# Side-chain swaps in a minibinder against a Zophobas morio RNase H type-1 domain-containing protein

Target sequence, possibly a single domain of the protein: MNDNNSKGRADIDIYVDSAKTDSGSGAGIYSEQLNAQISVPLGTHTSVLQTELMGIMLGARIVAEREIGNKSIRILTDSKSALLALDSYMVRSGLVWECRQTLRYVTQRNSVELCWLKGHSGNEGNERTEEMAKRVARMRF

Starting binder, 75 residues: PPNTVTLQQLLAVFDYLGPERGDRALEAAIERHGSPAAAIRAVVREIAREDDFMPRARRDWPDMSRAELRRALGL

Co-folded model of the target and the binder:
């Protein structure tokens, strides 16, 4: 792929991002093809890395709940460390089993890729998702 | 694409090595290659040298043909 714009290369692109502020953490998921704009406040007890994992998990759950199959799906994030966070989260939490089963279910029915975006790439989907995550990170429950 | 991997590639590392060995292998590979995508591909190629890798991977994705699974794993 020789062009700087990754948009429209898969049937479904799911942008995932997270934010942590002094007020708390939030995750954002944006997908034009799924008509999905979901923001989840995660409170003050999660790290940025944990919120990125929650975003990936939420994206996979939407695909599974809608019974989507036979599609190419990209999950896009700008976090280089998302891999290490996924591994650590999957080992240390009771959600690890559920995360793996959901991801496996989706990948058995679809072609799913993880794509790491370069930071500050100007990608509109990533910027929108980041803003959504920052907004909910400020919310209190 | 150099910054992209399939989820089969990522899951295969942890399915084969387990969470602790998978974590250590990927950390070392990221340090060596400087990229999460390159690291995952490298670890998958290494574990694929073992005779029991593909039989185990096929049990994890039973609805994929061997050829389909090999393509998804980059093999």
């Amino acid at each position: 792929m020789n062009d700087n714009n990754s948009k429209g290369r898969a049937d479904i692109d799911i942008y995932v991002d997270s934010a942590k502020t002094d007020s708390g953490s939030g995750a954002g998921i944006y997908s034009e093809q799924l008509n999905a704009q979901i923001s989840v406040p995660l409170g003050t007890h999660t790290s940025v890395l944990q919120t990125e994992l929650m975003g990936i998990m939420l994206g996979a759950r939407i695909v599974a709940e809608r019974e989507i199959g036979n599609k190419s799906i990209r999950i896009l994030t700008d976090s280089k460390s998302a891999l290490l966070a996924l591994d650590s989260y999957m080992v240390r939490s009771g959600l690890v089993w559920e995360c793996r089963q959901t991801l496996r279910y989706v990948t058995q029915r679809n072609s799913v890729e993880l794509c790491w975006l370069k930071g500050h790439s100007g990608n509109e989907g990533n910027e929108r998702t980041e803003e959504m995550a920052k907004r909910v990170a400020r919310m209190r429950f | 694409p150099p910054n992209t991997v399939t989820l089969q590639q990522l899951l295969a590392v942890f399915d084969y090595l387990g969470p602790e060995r998978g974590d250590r292998a990927l950390e070392a590979a990221i340090e060596r290659h400087g990229s999460p995508a390159a690291a995952i591909r490298a670890v998958v190629r290494e574990i694929a040298r073992e005779d029991d890798f593909m039989p185990r991977a096929r049990r994890d994705w039973p609805d994929m043909s061997r050829a389909e699974l090999r393509r998804a794993l980059g093999l």

In the starting complex, binder Asn3, Val5 and Leu7 form backbone hydrogen bonds with Trp116, Leu114 and Val112 along a target strand. The binder's first helix lies against a helical surface of the target, where Leu103 and Thr107 sit beside the positively charged Arg100 and Arg104. Other binder helices reach target residues from Lys80 to Asp87, while binder Asp60 and Trp61 approach Gln108.

Every structure and binding outcome described here is a computational prediction, not a measurement. Each mutant is compared with the baseline, the best design up to that point.

## L11V/P19Y

L11V/P19Y is predicted to weaken binding greatly. In the baseline, Leu11 of the binder's first helix packs against target Leu103, and Pro19 of its second helix against target Val91. The mutant has no reliable placement on the target. Valine shortens a hydrophobic contact and tyrosine replaces a compact ring with a bulky one, so either could be responsible.

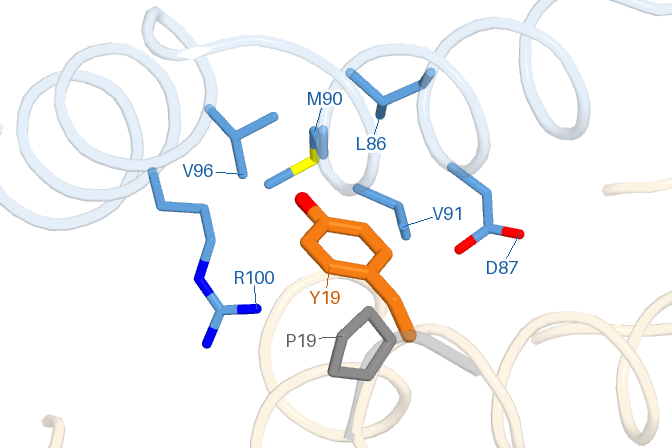
P19Y overlaid on the baseline pose near target Asp87, Met90 and Val91, with the old side chain gray, the new one orange and target residues blue. These views use one predicted model apiece and draw its polar contacts as dashes; the text counts only contacts that most of the models share.

## N3W/V5L/L11Y

This triple mutant is expected to be a much weaker binder. Binder Asn3 and Val5 normally pair with the target strand, Val5 also touching Trp116, while Leu11 meets target Leu103. All three side chains grow, and no dependable complex emerges. Crowding is plausible, but cannot be assigned to one swap.

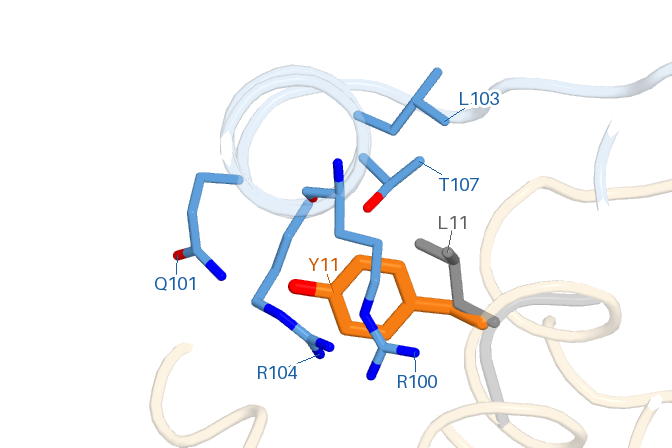
L11Y overlaid on the baseline pose beside target Leu103, Arg104 and Thr107.

## V5Q/D23E/D60V

V5Q/D23E/D60V is computed to be highly unfavorable. The swaps put a polar side chain where binder Val5 packs on target Trp116, retain a negative charge at binder position 23 near the like-charged target Asp87, and remove the binder acid lying against target Arg104. Each is a possible liability, though the mutant's position is too uncertain to distinguish them.

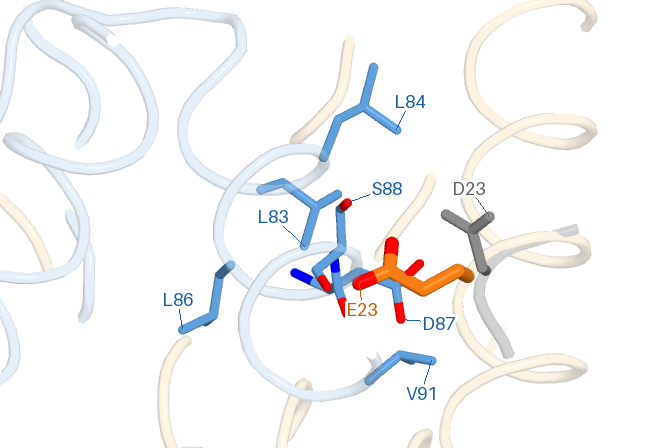
D23E overlaid on the baseline pose near target Leu84, Leu86 and Asp87.

## Q8N

Q8N is predicted to boost binding substantially and becomes the baseline. Gln8, in the binder's first helix, hydrogen-bonds to the backbone of target Thr107, whereas Asn8, one methylene shorter, only grazes that residue. The contacts do not explain the gain, although a shorter amide may be easier to accommodate here.

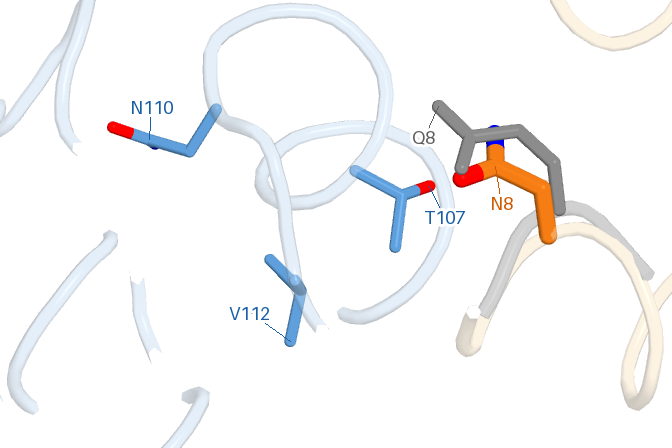
Q8N with target Thr107, Asn110 and Val112.

## L11F

On its own, L11F is predicted to diminish binding sharply. Binder Leu11 touches target Leu103, and the larger Phe11 also reaches Arg104 and Thr107. The binder shifts, letting its Asn8 hydrogen-bond to the backbone of target Thr107 and Val112. However, binder Asp15 loses its salt bridge to target Arg100, and binder Leu7 and Pro19 leave target Thr107 and Val91, respectively. In this setting, the losses apparently outweigh the added packing.

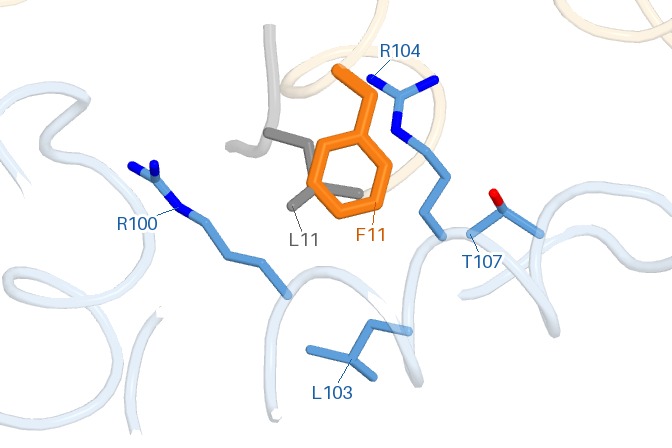
L11F among target Arg100, Leu103, Arg104 and Thr107.

## F14E/P36Q/W61F

The combination F14E/P36Q/W61F is expected to be a far weaker binder. In the baseline, binder Phe14 has no consistent partner, Pro36 in the third helix rests on target Trp116, and the loop residue Trp61 hydrogen-bonds to target Thr107 and packs on Gln108. Phenylalanine cannot donate that hydrogen bond, but without a credible model of the complex the cause remains open.

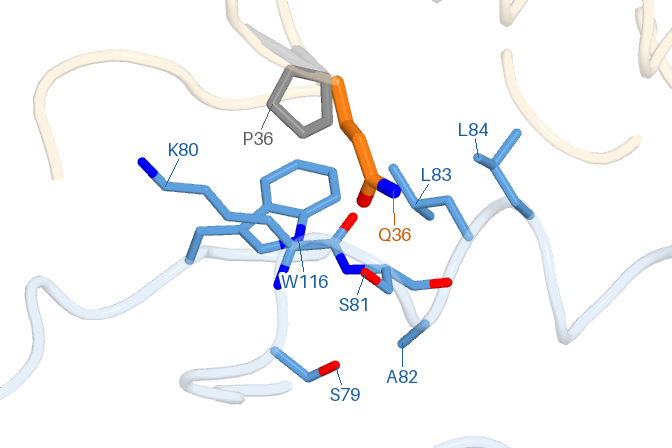
P36Q overlaid on the baseline pose near target Lys80, Leu83 and Trp116.

## L10K

L10K is computed to be strongly unfavorable. Leu10, in the binder's first helix, only brushes target Leu114 in the baseline, yet the lysine mutant finds no well-defined binding position. A charge may be costly beside this hydrophobic surface, or leucine may help support the binder's own fold.

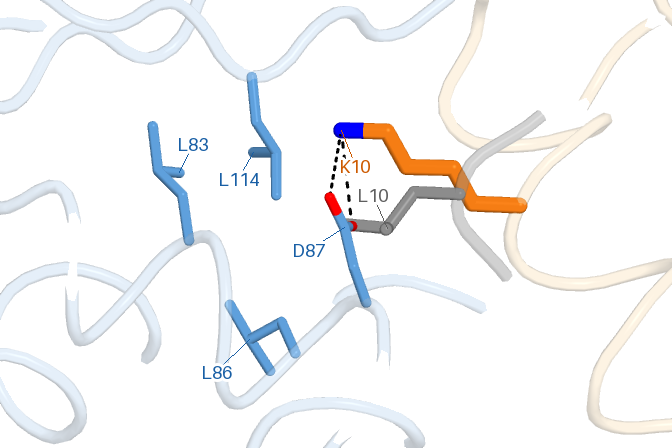
L10K with target Leu83, Leu86, Asp87 and Leu114.

## V5I

V5I is predicted to leave binding essentially unchanged, and Val5 is retained. Binder Ile5 keeps the backbone hydrogen bond to target Leu114 and the packing on Trp116, adding packing on Leu114. Both residues are β-branched and suit a strand, which probably explains the tolerance.

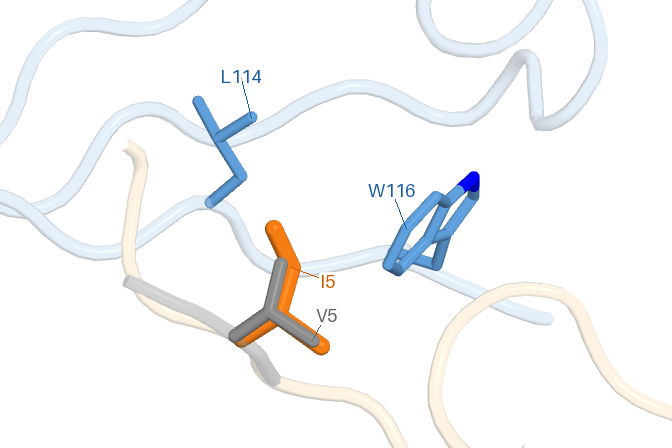
V5I beside target Leu114 and Trp116.

## L11F/P36Q

Together, L11F and P36Q are predicted to weaken binding markedly. Binder Phe11 extends beyond target Leu103 to Arg100 and Arg104, while Gln36 gives up proline's packing on target Trp116 and just skims Lys80. Binder Pro19 again loses target Val91. Adding Gln36 thus does not offset the penalty seen with Phe11 alone.

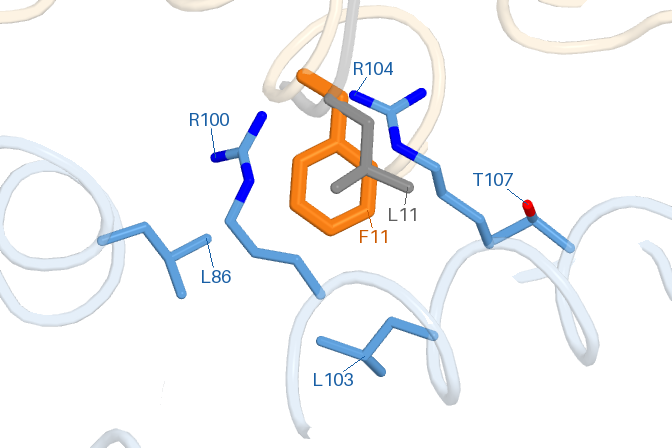
L11F with target Leu86, Arg100, Leu103, Arg104 and Thr107.

## L11F/F14E

L11F/F14E is predicted to strengthen binding, and both swaps enter the baseline. Binder Phe11 spreads from target Leu103 onto Arg104 and Thr107. One helical turn away, Glu14 replaces a phenylalanine lacking a steady partner, forms salt bridges with target Arg100 and Arg104, and packs on Tyr89. The binder repositions, and its Asn8 hydrogen-bonds to the backbone of target Thr107 and Asn110. Binder Val5, Leu7 and Asp15 lose their respective contacts with target Trp116, Thr107 and Arg100.

Comparison with L11F alone isolates the benefit of Glu14 when Phe11 is present. The glutamate plausibly takes over the pairing with target Arg100 that binder Asp15 gives up. It brought no such rescue alongside Leu11, Gln36 and Phe61, so its value seems to depend on context.

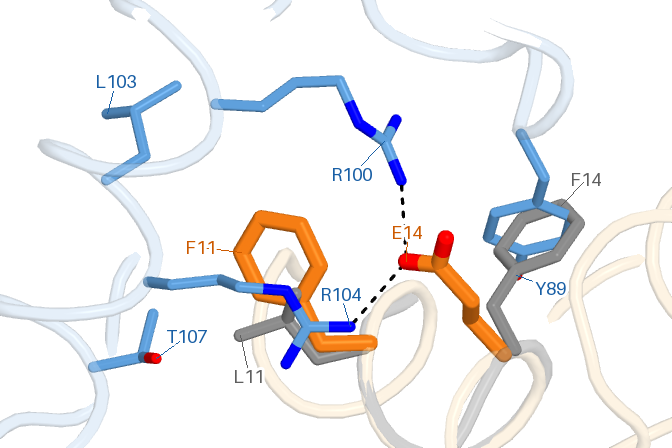
L11F/F14E, with the old binder overlaid on the new pose, near target Tyr89, Arg100, Leu103, Arg104 and Thr107.

## F11L/G22A/D23V

F11L/G22A/D23V is computed to be unfavorable. Back as leucine, binder residue 11 reaches only target Leu103. In the binder's second helix, Ala22 loses glycine's faint contact with target Tyr89. Val23 merely grazes target Leu84 and Leu86, whereas Asp23 packed on Tyr89 and hydrogen-bonded to the backbone of Tyr89 and Met90.

The binder moves, regaining packing through Val5 and Leu7 but losing the hydrogen bonds from Asn8 to target Thr107 and Asn110. This fits the idea that Phe11 helps set the binder's position, though the other swaps may share the cost.

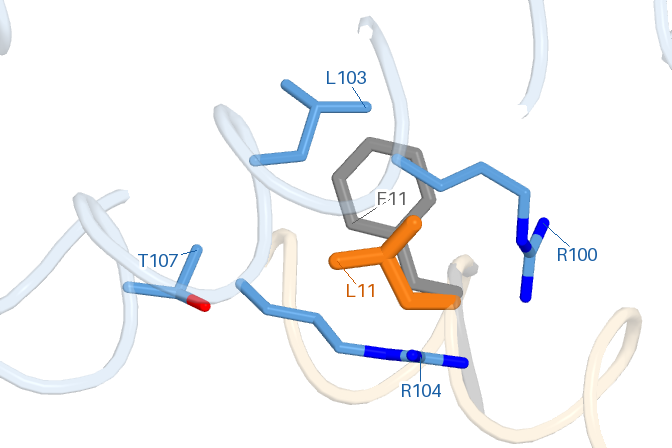
F11L, with the old binder overlaid on the new pose, beside target Leu103, Arg104 and Thr107.

## P36Q/W61F/D63Y

The P36Q/W61F/D63Y mutant is expected to be a stronger binder, and all three swaps are carried forward. Binder Gln36 packs on target Asp87, which proline hardly reached. In the binder loop, Phe61 packs on target Thr107 in place of tryptophan's hydrogen bond there and its contact with Gln108. Tyr63 keeps aspartate's contact with target Arg109 and adds packing and a backbone hydrogen bond with Gln108. Binder Pro62 also meets Gln108, while binder Asp23 loses its bond to target Met90.

A better fit of the loop over the end of the target helix may explain the gain, but no swap is isolated. Gln36 and Phe61 both appeared earlier in unfavorable combinations.

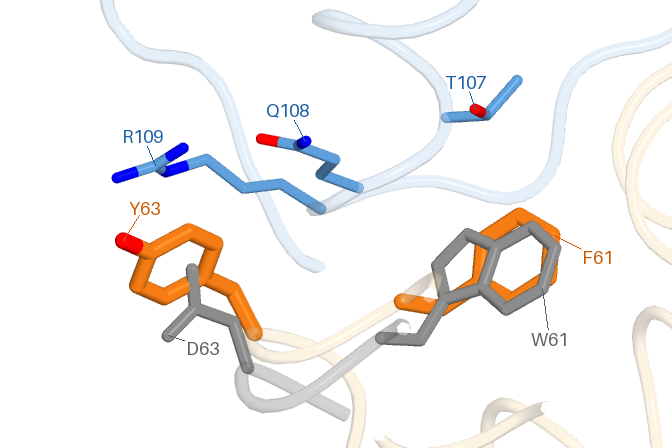
D63Y and W61F against target Thr107, Gln108 and Arg109.

## L7D/E14R/G22R

L7D/E14R/G22R is predicted to diminish binding severely. Binder Leu7 normally nestles among target Leu103, Val112 and Leu114, a poor environment for aspartate. Arg14 reverses the charge facing target Arg100 and Arg104, and Arg22 adds bulk near target Tyr89. No convincing complex forms, so the likely costs of charge burial and repulsion cannot be separated.

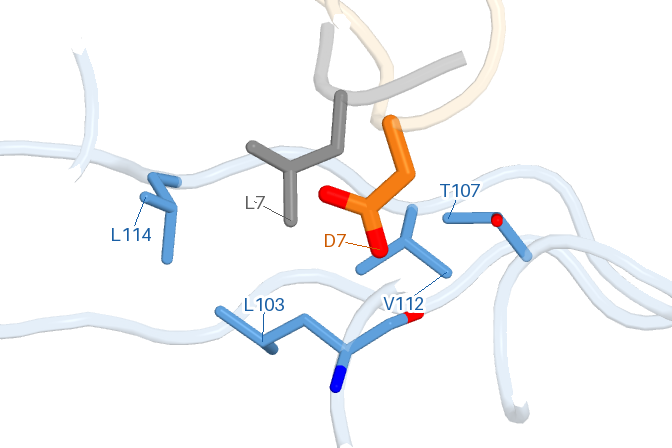
L7D overlaid on the baseline pose among target Leu103, Val112 and Leu114.

## Y63H/M64I

Y63H/M64I is computed to be roughly neutral and is not adopted. Binder His63 preserves tyrosine's backbone hydrogen bond to target Gln108 and its packing on Gln108 and Arg109. Binder Ile64 retains methionine's contacts with target Arg109 and Asn110 and also touches Gln108. The loop appears to accept similar side chains.

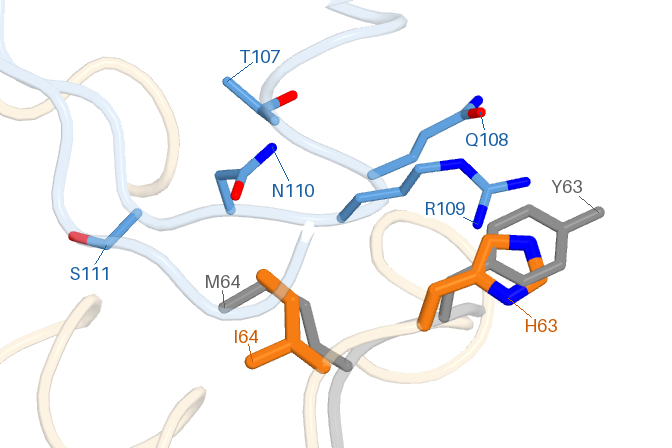
Y63H and M64I beside target Gln108, Arg109 and Asn110.

## V13L/D23E

Little change in binding is predicted for V13L/D23E, so the baseline stands. Binder Leu13 packs on target Tyr89 as valine does, while binder Glu23 makes looser contact with it than aspartate. Both swaps preserve chemical character, which may be enough around this ring.

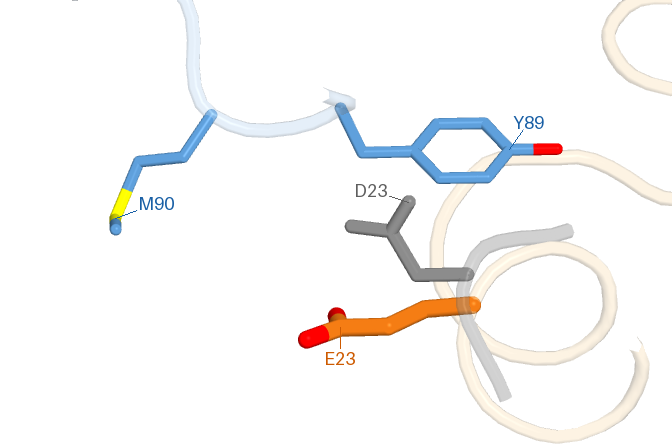
D23E near target Tyr89 and Met90.

## N3L/T4H/F61S

N3L/T4H/F61S is expected to be a considerably weaker binder, with no trustworthy placement on the target. In the baseline, binder Asn3 pairs with and packs on target Trp116, Thr4 lies against target Glu113, and Phe61 covers target Thr107. Serine removes the aromatic surface and the other swaps may disturb strand pairing, but their shares are unknown.

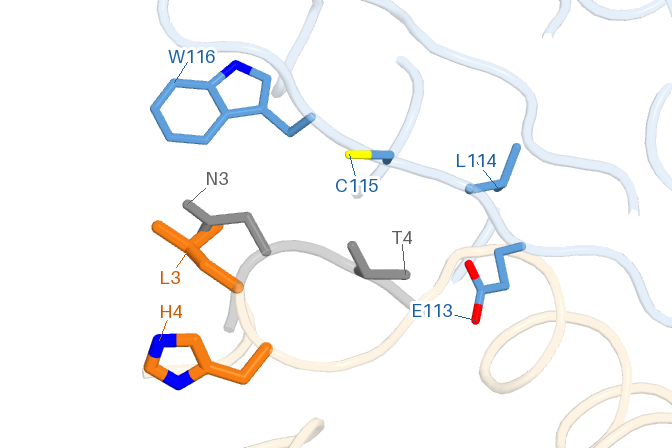
N3L and T4H overlaid on the baseline pose along target Glu113 to Trp116.

## L7I/A72P

L7I/A72P is computed to be very unfavorable, and the complex cannot be modelled with confidence. Isoleucine branches closer to the backbone than binder Leu7 and may fit poorly among target Leu103, Val112 and Leu114. Binder Ala72 scarcely touches target Ser111, but proline could break the fifth helix, where it sits. Either swap could account for the result.

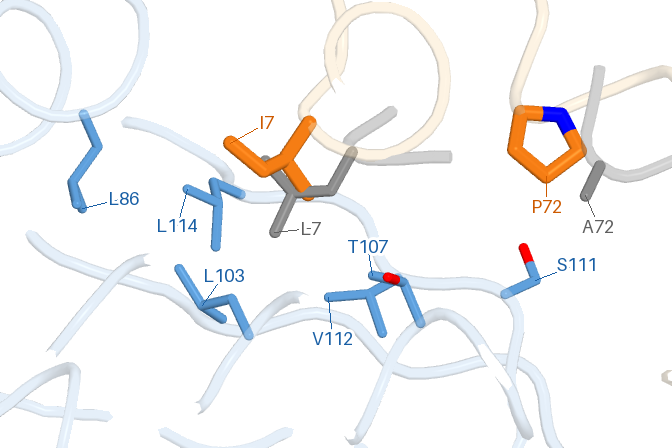
L7I and A72P near target Leu103, Ser111, Val112 and Leu114.

## The resulting design

The best design carries Q8N/L11F/F14E/P36Q/W61F/D63Y. It has a confidently modelled interface and is expected to be a much stronger binder than the starting design.

Final sequence: PPNTVTLNQLFAVEDYLGPERGDRALEAAIERHGSQAAAIRAVVREIAREDDFMPRARRDFPYMSRAELRRALGL

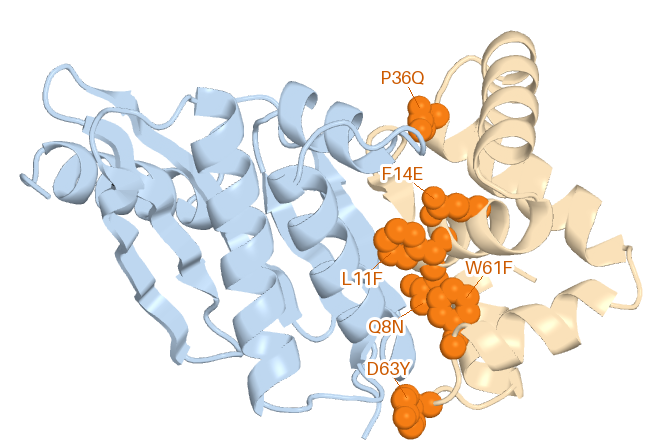
The final complex, with the target pale blue, the binder pale orange and side chains that differ from the start as orange spheres.

## What the predictions favor against this target

The predictions favor a short binder strand paired with target Val112 to Trp116, with valine or isoleucine at binder position 5 and leucine at position 7 against the hydrophobic patch of target Leu103, Val112 and Leu114. At binder position 8 they prefer a short amide, which in the final model hydrogen-bonds to the backbone of target Thr107, Asn110 and Val112.

Binder Phe11 and Glu14 are favored as a pair: the ring covers target Leu103, Arg104 and Thr107, while the acid engages Arg100 and Arg104, supported by binder Asp15 at Arg104. Binder Leu10, Val13, Glu14 and Asp23 gather around target Tyr89, and binder Gln36 meets target Asp87. Binder residues 61 to 64 cover target Thr107 to Asn110, with phenylalanine at 61 and tyrosine or histidine at 63.

The predictions argue against lysine at binder position 10 and against Phe11 without Glu14. On the weaker evidence of combined swaps, they also disfavor charge at position 7, positive charge facing the target arginines, remodelling of positions 3 and 4, loss of the ring at 61, and proline within the binder's last helix.